Side-chain substitutions in a minibinder for MraZ

The target is the transcriptional regulator MraZ from Bacteroidales.

Target sequence: MSRVSFLGDYTAKVDDKGRVVFPVQHKCRMPEGADMTFVLHKSIYSPCLEMFTLEEWERQTEAVKAKLDFFNEQHAEFWDAYLQGSAFVTPDPKLGRILIPKDLQEEASLTKEVVFAGRDFKIEIWDKDKFESTRMSKDRYKEIARGLSQTR

Starting minibinder, 82 residues: PTEPVRRFLAAHPDAPRELRRRFAEETRRLRAAGAGDAEIARIRRRALNNYRRLLRRHLRYSQARYTDAEADEIIRYIERRL

Backbone model:
């Protein structure tokens, strides 16, 4: 298996220290013996954290870096901001908990409960209430799906 | 080249050439726009500083997990090929 894919949305509670159990449903997608270190990064466009395997993080950062012009000061400032606040996390061996750094919890407005939403090559970590309030309705989903079938 | 540099080049074999190409392209653009040598030198120095920041942060988060010292070594190697 050359590229790990995550599906499904799983709720977890954040403890007093900012730790949260990494869902077994996502953990089981990892190949046996895989490095269980992930990168957390604040999403640019959504009020969530993005969680990547190291391999996928390298793909994402290479793709972003390829668009940057280091002669452009705004691009250099963007790159600094893009990587700032990124953190490595590893589920602990005892309970499989990750420690979400306080600054990332604040940036994504995480509270007592979070959702680990599988989004193919990444996991999104959302505050549960925020996740529920932004969830696409079934009717909207069907509407968009029809449009994709008709325009391809 | 040292082991960290060899490891980096194995993963990014075109990086030195692409950096030289991008710097040469920008130098040509600046001259065509009428920039003098002193202005070009300042702009290239600034761009090199931006490149150092960009690459150092990338190397910190790569799968290979380069140390700061290894990242500095890789950056110096690439800079010498400008």
């Amino acid at each position: 298996m050359s590229r790990v894919s995550f599906l499904g949305d799983y709720t977890a509670k954040v403890d007093d220290k900012g730790r949260v159990v990494f869902p077994v449903q996502h953990k089981c997608r990892m190949p046996e013996g895989a490095d269980m270190t992930f990168v957390l990064h604040k999403s640019i466009y959504s009020p969530c954290l993005e969680m990547f395997t190291l391999e996928e993080w390298e793909r994402q950062t290479e793709a972003v870096k390829a668009k940057l012009d280091f002669f452009n000061e705004q691009h250099a400032e963007f790159w600094d901001a893009y990587l700032q606040g990124s953190a490595f996390v590893t589920p602990d061996p005892k309970l499989g908990r990750i420690l979400i750094p306080k600054d990332l919890q604040e940036e994504a407005s995480l509270t007592k409960e979070v959702v680990f939403a599988g989004r193919d090559f990444k996991i999104e970590i959302w505050d549960k209430d925020k996740f529920e309030s932004t969830r696409m309705s079934k009717d909207r989903y069907k509407e968009i799906a029809r449009g994709l079938s008709q325009t391809r | 080249p040292t082991e960290p540099v060899r490891r980096f080049l194995a993963a990014h074999p075109d990086a030195p050439r692409e950096l030289r190409r991008r710097f040469a392209e920008e130098t040509r653009r600046l001259r065509a726009a009428g920039a003098g040598d002193a202005e070009i030198a300042r702009i290239r120095r600034r761009a090199l500083n931006n490149y150092r920041r960009l690459l150092r942060r990338h190397l910190r988060y790569s799968q290979a997990r380069y140390t700061d010292a290894e990242a500095d070594e890789i950056i110096r190697y690439i800079e010498r090929r400008l």

Every structure and outcome here is a computed prediction, and no binding has been measured.

Round 1. What does R57H, in the binder's third helix, do to the starting design?

Result: Predicted stability is about the same, so the start remains the running best. Binder Arg57 forms a salt bridge with target Asp80 and rests against Leu83. Histidine gives up the bridge but touches target Trp57, Trp79 and Leu83. Elsewhere, some packing is gained and some hydrogen bonding lost, and these changes may cancel.

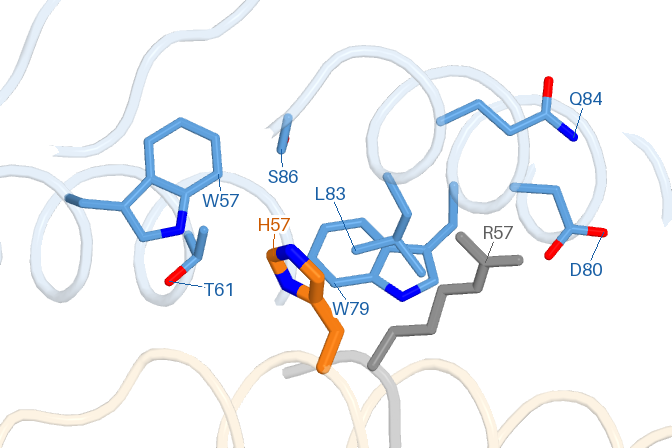
R57H near target Trp57, Trp79, Asp80 and Leu83, with the old side chain gray, the new one orange and target residues blue. In every panel, a dashed line is a polar contact in that particular model; the text counts only contacts that most of the models share.

Round 2. How does Y51V, in the same helix, fare?

Result: It is predicted to destabilize the complex. Binder Tyr51 lies against Phe70 in a target loop. Valine may be too short to cover that ring, though the variant has no reliable placement on the target to confirm this.

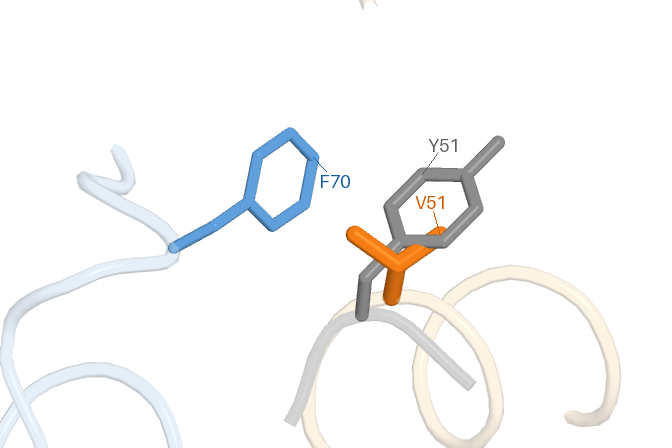
Y51V beside target Phe70.

Round 3. What happens with E26F, in the binder's second helix?

Result: Strong destabilization is predicted. Despite its charge, binder Glu26 packs against target Phe71. A second ring might seem a natural partner, but no dependable bound structure emerges, perhaps because phenylalanine is too bulky here.

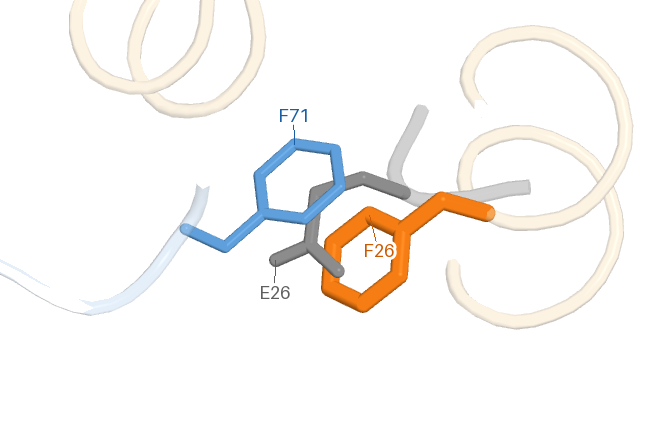
E26F beside target Phe71.

Round 4. What about Y51T?

Result: This substitution is predicted to destabilize the complex greatly, and the binder's placement becomes uncertain. Threonine, like valine, is short and branched, which suggests that contact with target Phe70 depends on tyrosine's reach and broad face.

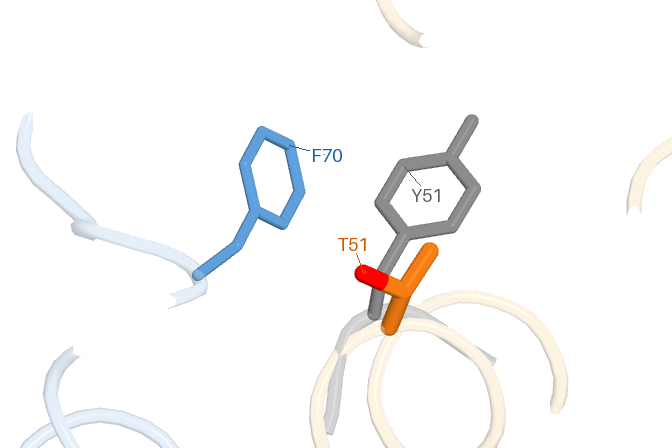
Y51T next to target Phe70.

Round 5. How does the second helix take R22M?

Result: The complex is predicted to be much less stable. Binder Arg22 lies against target Phe70 and hydrogen-bonds to the backbone of Leu68. Methionine is long and flexible but cannot donate that bond, a possible reason why no clear binding mode appears.

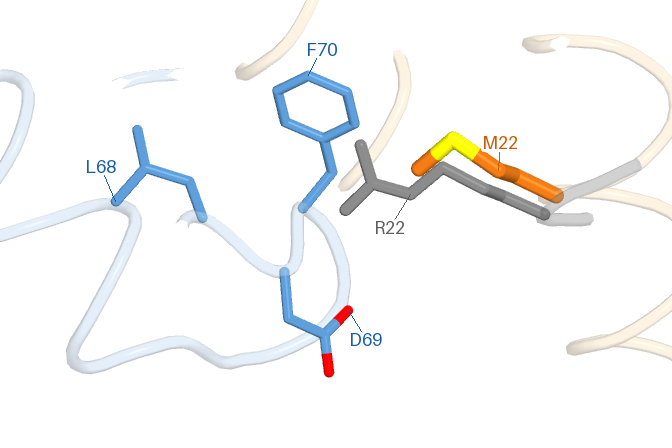
R22M with target Leu68, Asp69 and Phe70.

Round 6. What does L54S do in the binder's third helix?

Result: The prediction is a less stable complex. Binder Leu54 packs against target Trp79 and hydrogen-bonds to it through the backbone. The new contacts are uncertain, but small, polar serine would offer the ring little hydrophobic surface.

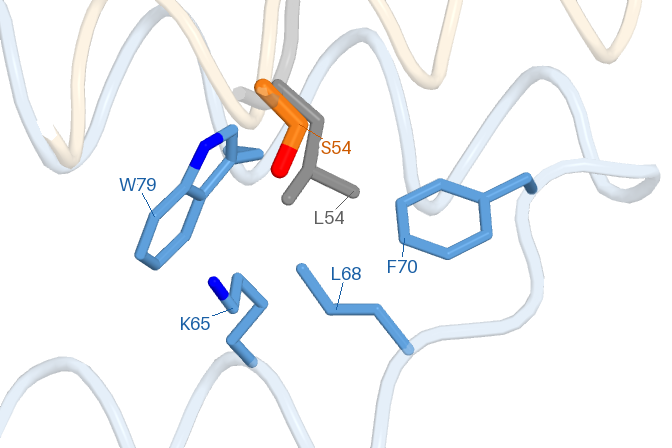
L54S among target Lys65, Leu68, Phe70 and Trp79.

Round 7. What follows from Y61N, near the end of that helix?

Result: Asparagine is predicted to destabilize the complex. Binder Tyr61 meets Phe88 on a target strand. A short amide probably cannot replace this aromatic contact, although the variant's modelled structure is too doubtful to say.

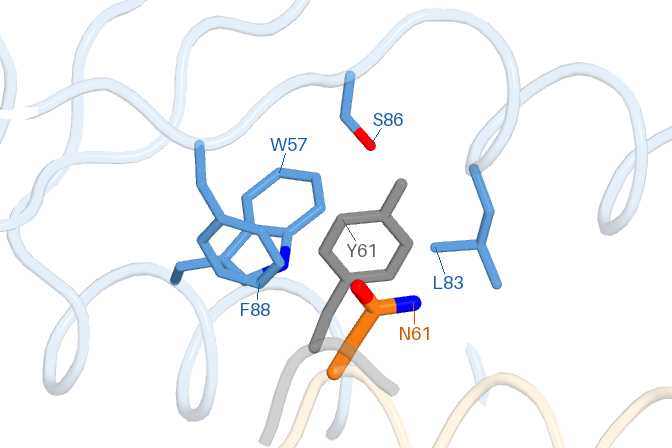
Y61N near target Trp57, Leu83, Ser86 and Phe88.

Round 8. Does R65D, a charge reversal in a binder loop, matter?

Result: It does, with a predicted loss of stability. Binder Arg65 only grazes target Asp35, Thr37 and Leu54, and the variant cannot be placed reliably, so the contacts explain little. Repulsion from target Asp35 is one possibility.

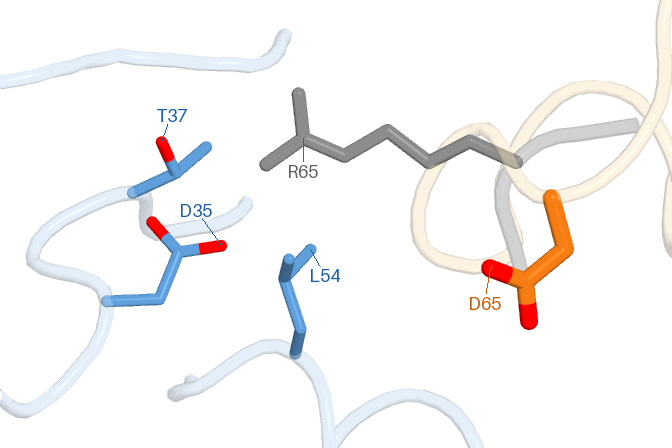
R65D laid onto the earlier design's pose, near target Asp35, Thr37 and Leu54.

Round 9. How does R57Q compare with the running best?

Result: Predicted stability is essentially unchanged, and arginine stays. Glutamine touches target Trp79 and Leu83 without the salt bridge to Asp80, while binder His12 loses its hydrogen bond to target Glu62. As with histidine, the bridge looks dispensable when packing remains.

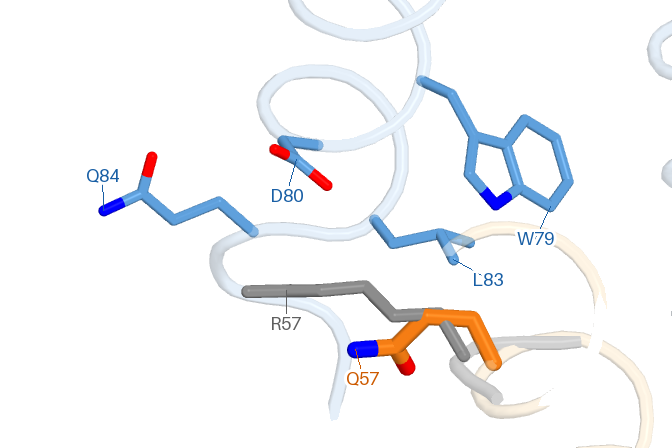
R57Q with target Trp79, Asp80, Leu83 and Gln84.

Round 10. What is the effect of Y61L?

Result: Leucine is predicted to destabilize the complex, leaving the bound arrangement unclear. Hydrophobicity alone apparently does not reproduce what binder Tyr61 offers target Phe88.

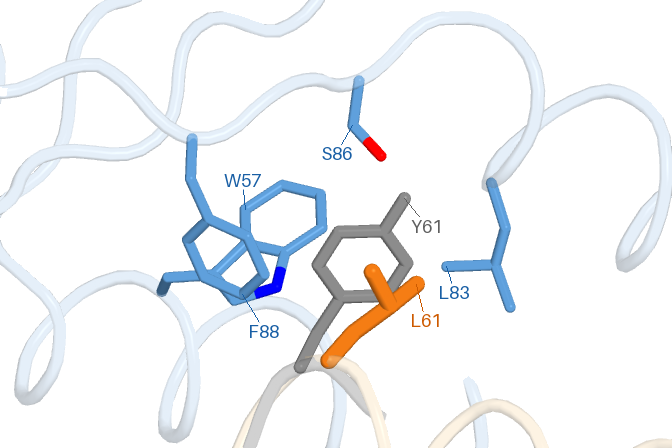
Y61L near target Trp57, Leu83, Ser86 and Phe88.

Round 11. What does the charge reversal E26K bring?

Result: Destabilization is predicted. Lysine has a hydrocarbon stretch that could lie against target Phe71 as glutamate does, yet no trustworthy pose results. The charge at binder position 26 may therefore matter.

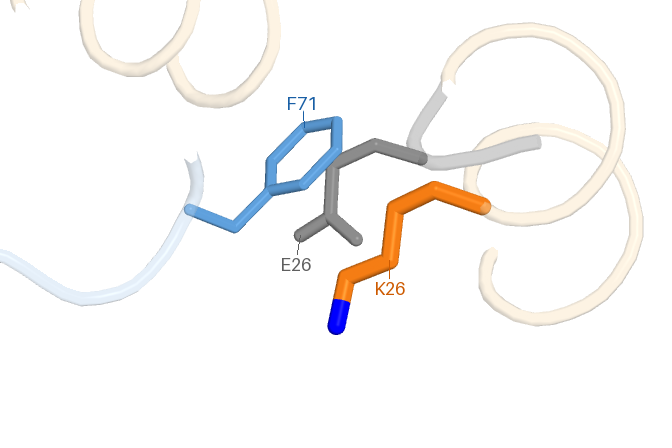
E26K beside target Phe71.

Round 12. How does F23Y, in the second helix, turn out?

Result: It is predicted to destabilize the complex. Binder Phe23 contacts both Phe70 and Phe71 of the target. Tyrosine's contacts are unresolved, but its added hydroxyl may crowd this nonpolar spot.

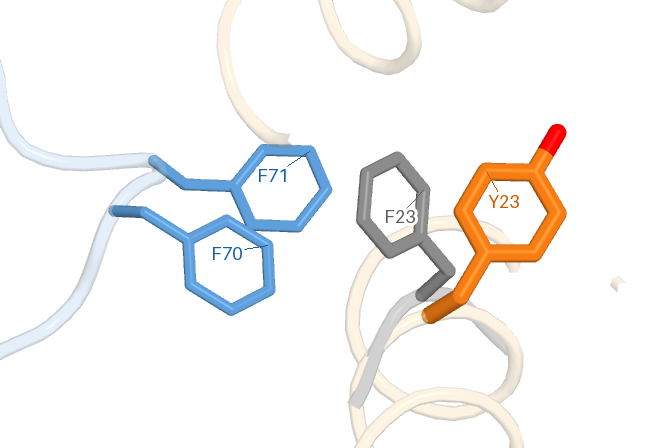
F23Y laid onto the earlier design's pose, beside target Phe70 and Phe71.

Round 13. What about Y61A?

Result: Predicted stability falls. Alanine removes the ring that meets target Phe88, and the binder has no well-defined position. With amide, aliphatic and small replacements all trailing, tyrosine's size and shape seem important.

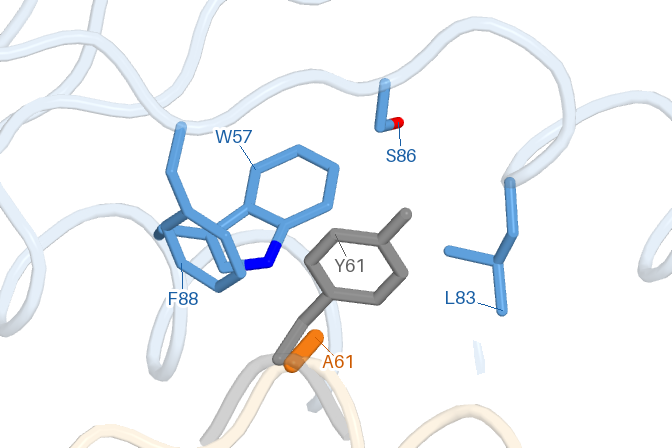
Y61A near target Trp57, Leu83, Ser86 and Phe88.

Round 14. What happens with L54I in the binder?

Result: It is predicted to stabilize the complex and becomes the running best. Ile54 keeps leucine's packing and backbone hydrogen bond with target Trp79 and adds contacts with Lys65, Leu68 and Phe70. Branching closer to the backbone seems to fit this patch more fully. Binder Arg53 also gains contact with target Ala76, and binder Gln63 a hydrogen bond to the backbone of target Glu55.

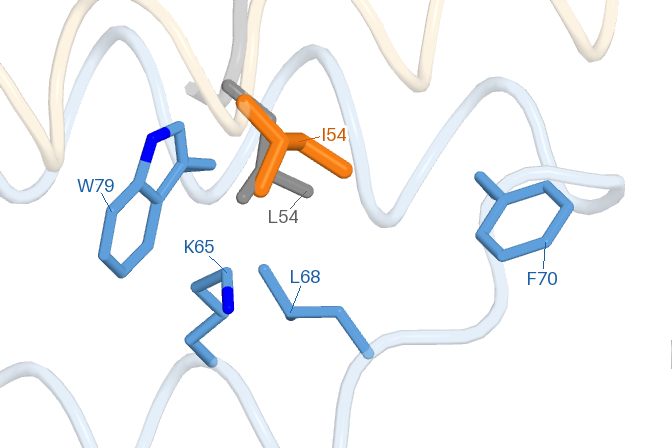
L54I among target Lys65, Leu68, Phe70 and Trp79.

Round 15. With L54I in place, what does F23L do?

Result: Further stabilization is predicted, making L54I+F23L the running best. The contacts do not explain why. Leucine only brushes target Phe70 and Phe71, where phenylalanine packs against both, and binder Gln63 loses its new hydrogen bond. A smaller side chain may let the target loop settle more comfortably.

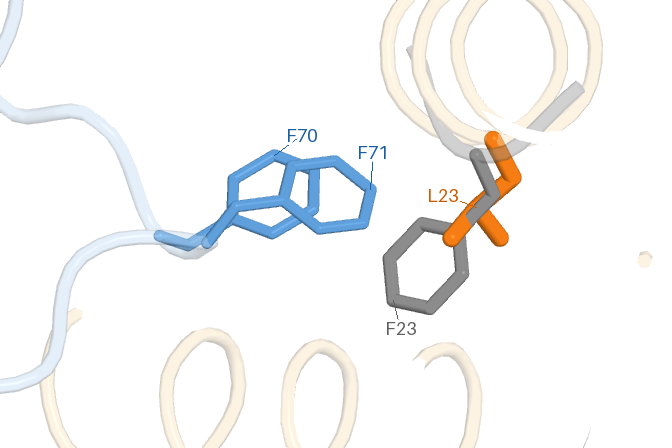
F23L beside target Phe70 and Phe71.

Round 16. How does L23W fare at that same position?

Result: Tryptophan is predicted to destabilize the complex severely, so leucine stays. The indole makes fuller contact with target Phe71, while binder Arg22 loses its own contact with that ring and gains a hydrogen bond to the backbone of target Leu68. The extra bulk may displace neighbors, consistent with tyrosine's result.

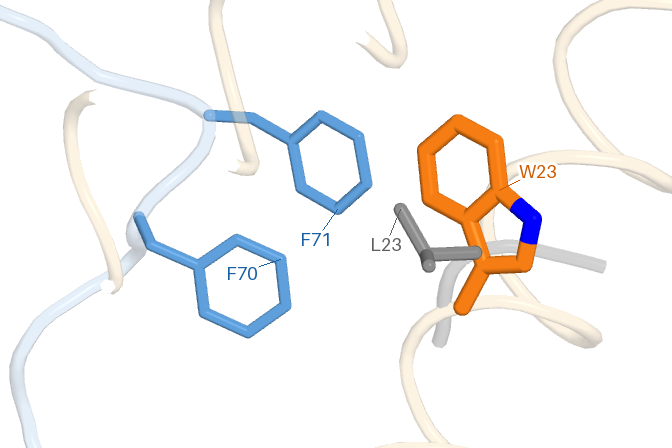
L23W beside target Phe70 and Phe71.

Round 17. What does Q63P do in the loop after the third helix?

Result: Proline is predicted to stabilize the complex and joins the running best. Binder Gln63 touches target Leu54 and Glu58, with a backbone hydrogen bond to the latter. Proline loses the bond but keeps both contacts and adds target Trp57, while binder His58 gains target Thr61. Its rigid ring may steady the loop against this partly hydrophobic surface.

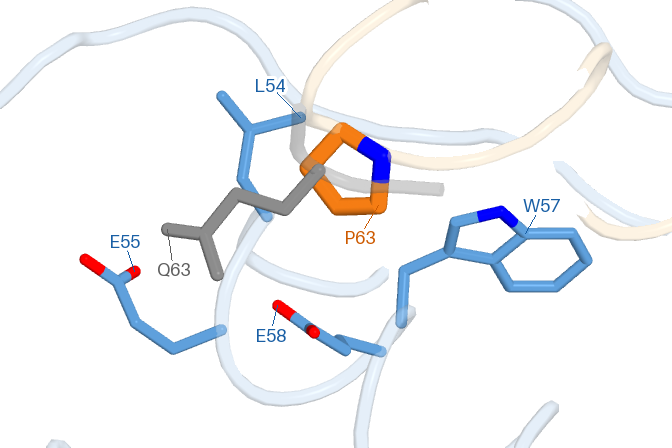
Q63P with target Leu54, Glu55, Trp57 and Glu58.

Round 18. What is the effect of E26Q?

Result: A large destabilization is predicted, and glutamate stays. Glutamine still rests against target Phe71, but target Glu73 loses its hydrogen bond with binder Asn50 and its salt bridge with binder Arg53. Since the shape hardly changes, the negative charge may support this polar network indirectly.

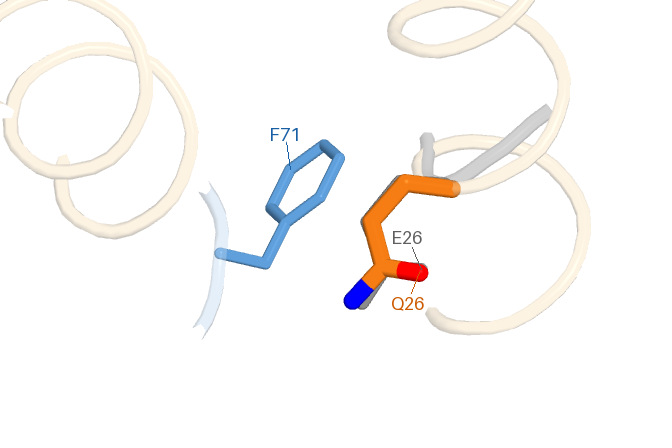
E26Q beside target Phe71.

The best design in the series is F23L+L54I+Q63P, predicted to form a far more stable complex than the start.

Final sequence: PTEPVRRFLAAHPDAPRELRRRLAEETRRLRAAGAGDAEIARIRRRALNNYRRILRRHLRYSPARYTDAEADEIIRYIERRL

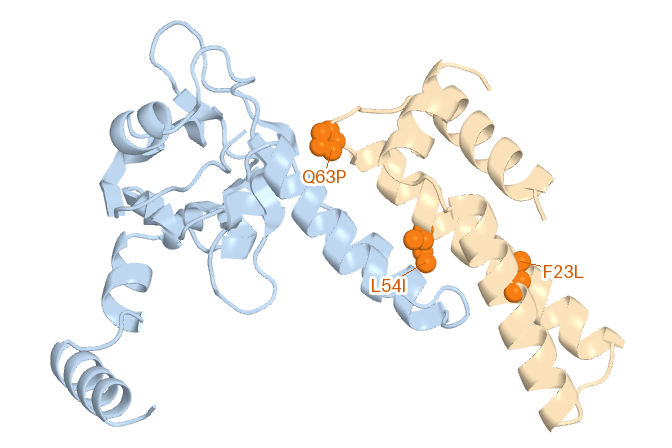
The whole final complex, with the target pale blue, the binder pale orange and the F23L, L54I and Q63P side chains as orange spheres.

The predictions favor a binder that surrounds the target's Phe70 and Phe71. Binder Leu19, Ile43 and Ala47 contribute here, though none is varied. Among the residues tried, the preferences are aromatic Tyr51, modestly sized Leu23, negatively charged Glu26 and Arg22, which forms a salt bridge with target Asp69 in the final model.

Along the target's helices, the predictions favor hydrophobic Ile54 against target Trp79 and Phe70, and compact Pro63 against target Leu54 and Trp57. Binder Tyr61 and Arg65 are worth keeping: in the final model, the tyrosine meets target Leu83 and Ser86, and the arginine meets Phe88. Binder His12, Asn50, Arg53 and His58, all unvaried, supply polar contacts to target Glu62, Glu73 and Asp80, while binder position 57 tolerates histidine or glutamine.

On the binder, the predictions argue against aromatic bulk at 23, short side chains at 51, serine at 54, removing the ring at 61, neutralizing 22 or 26, and reversing the charge at 26 or 65.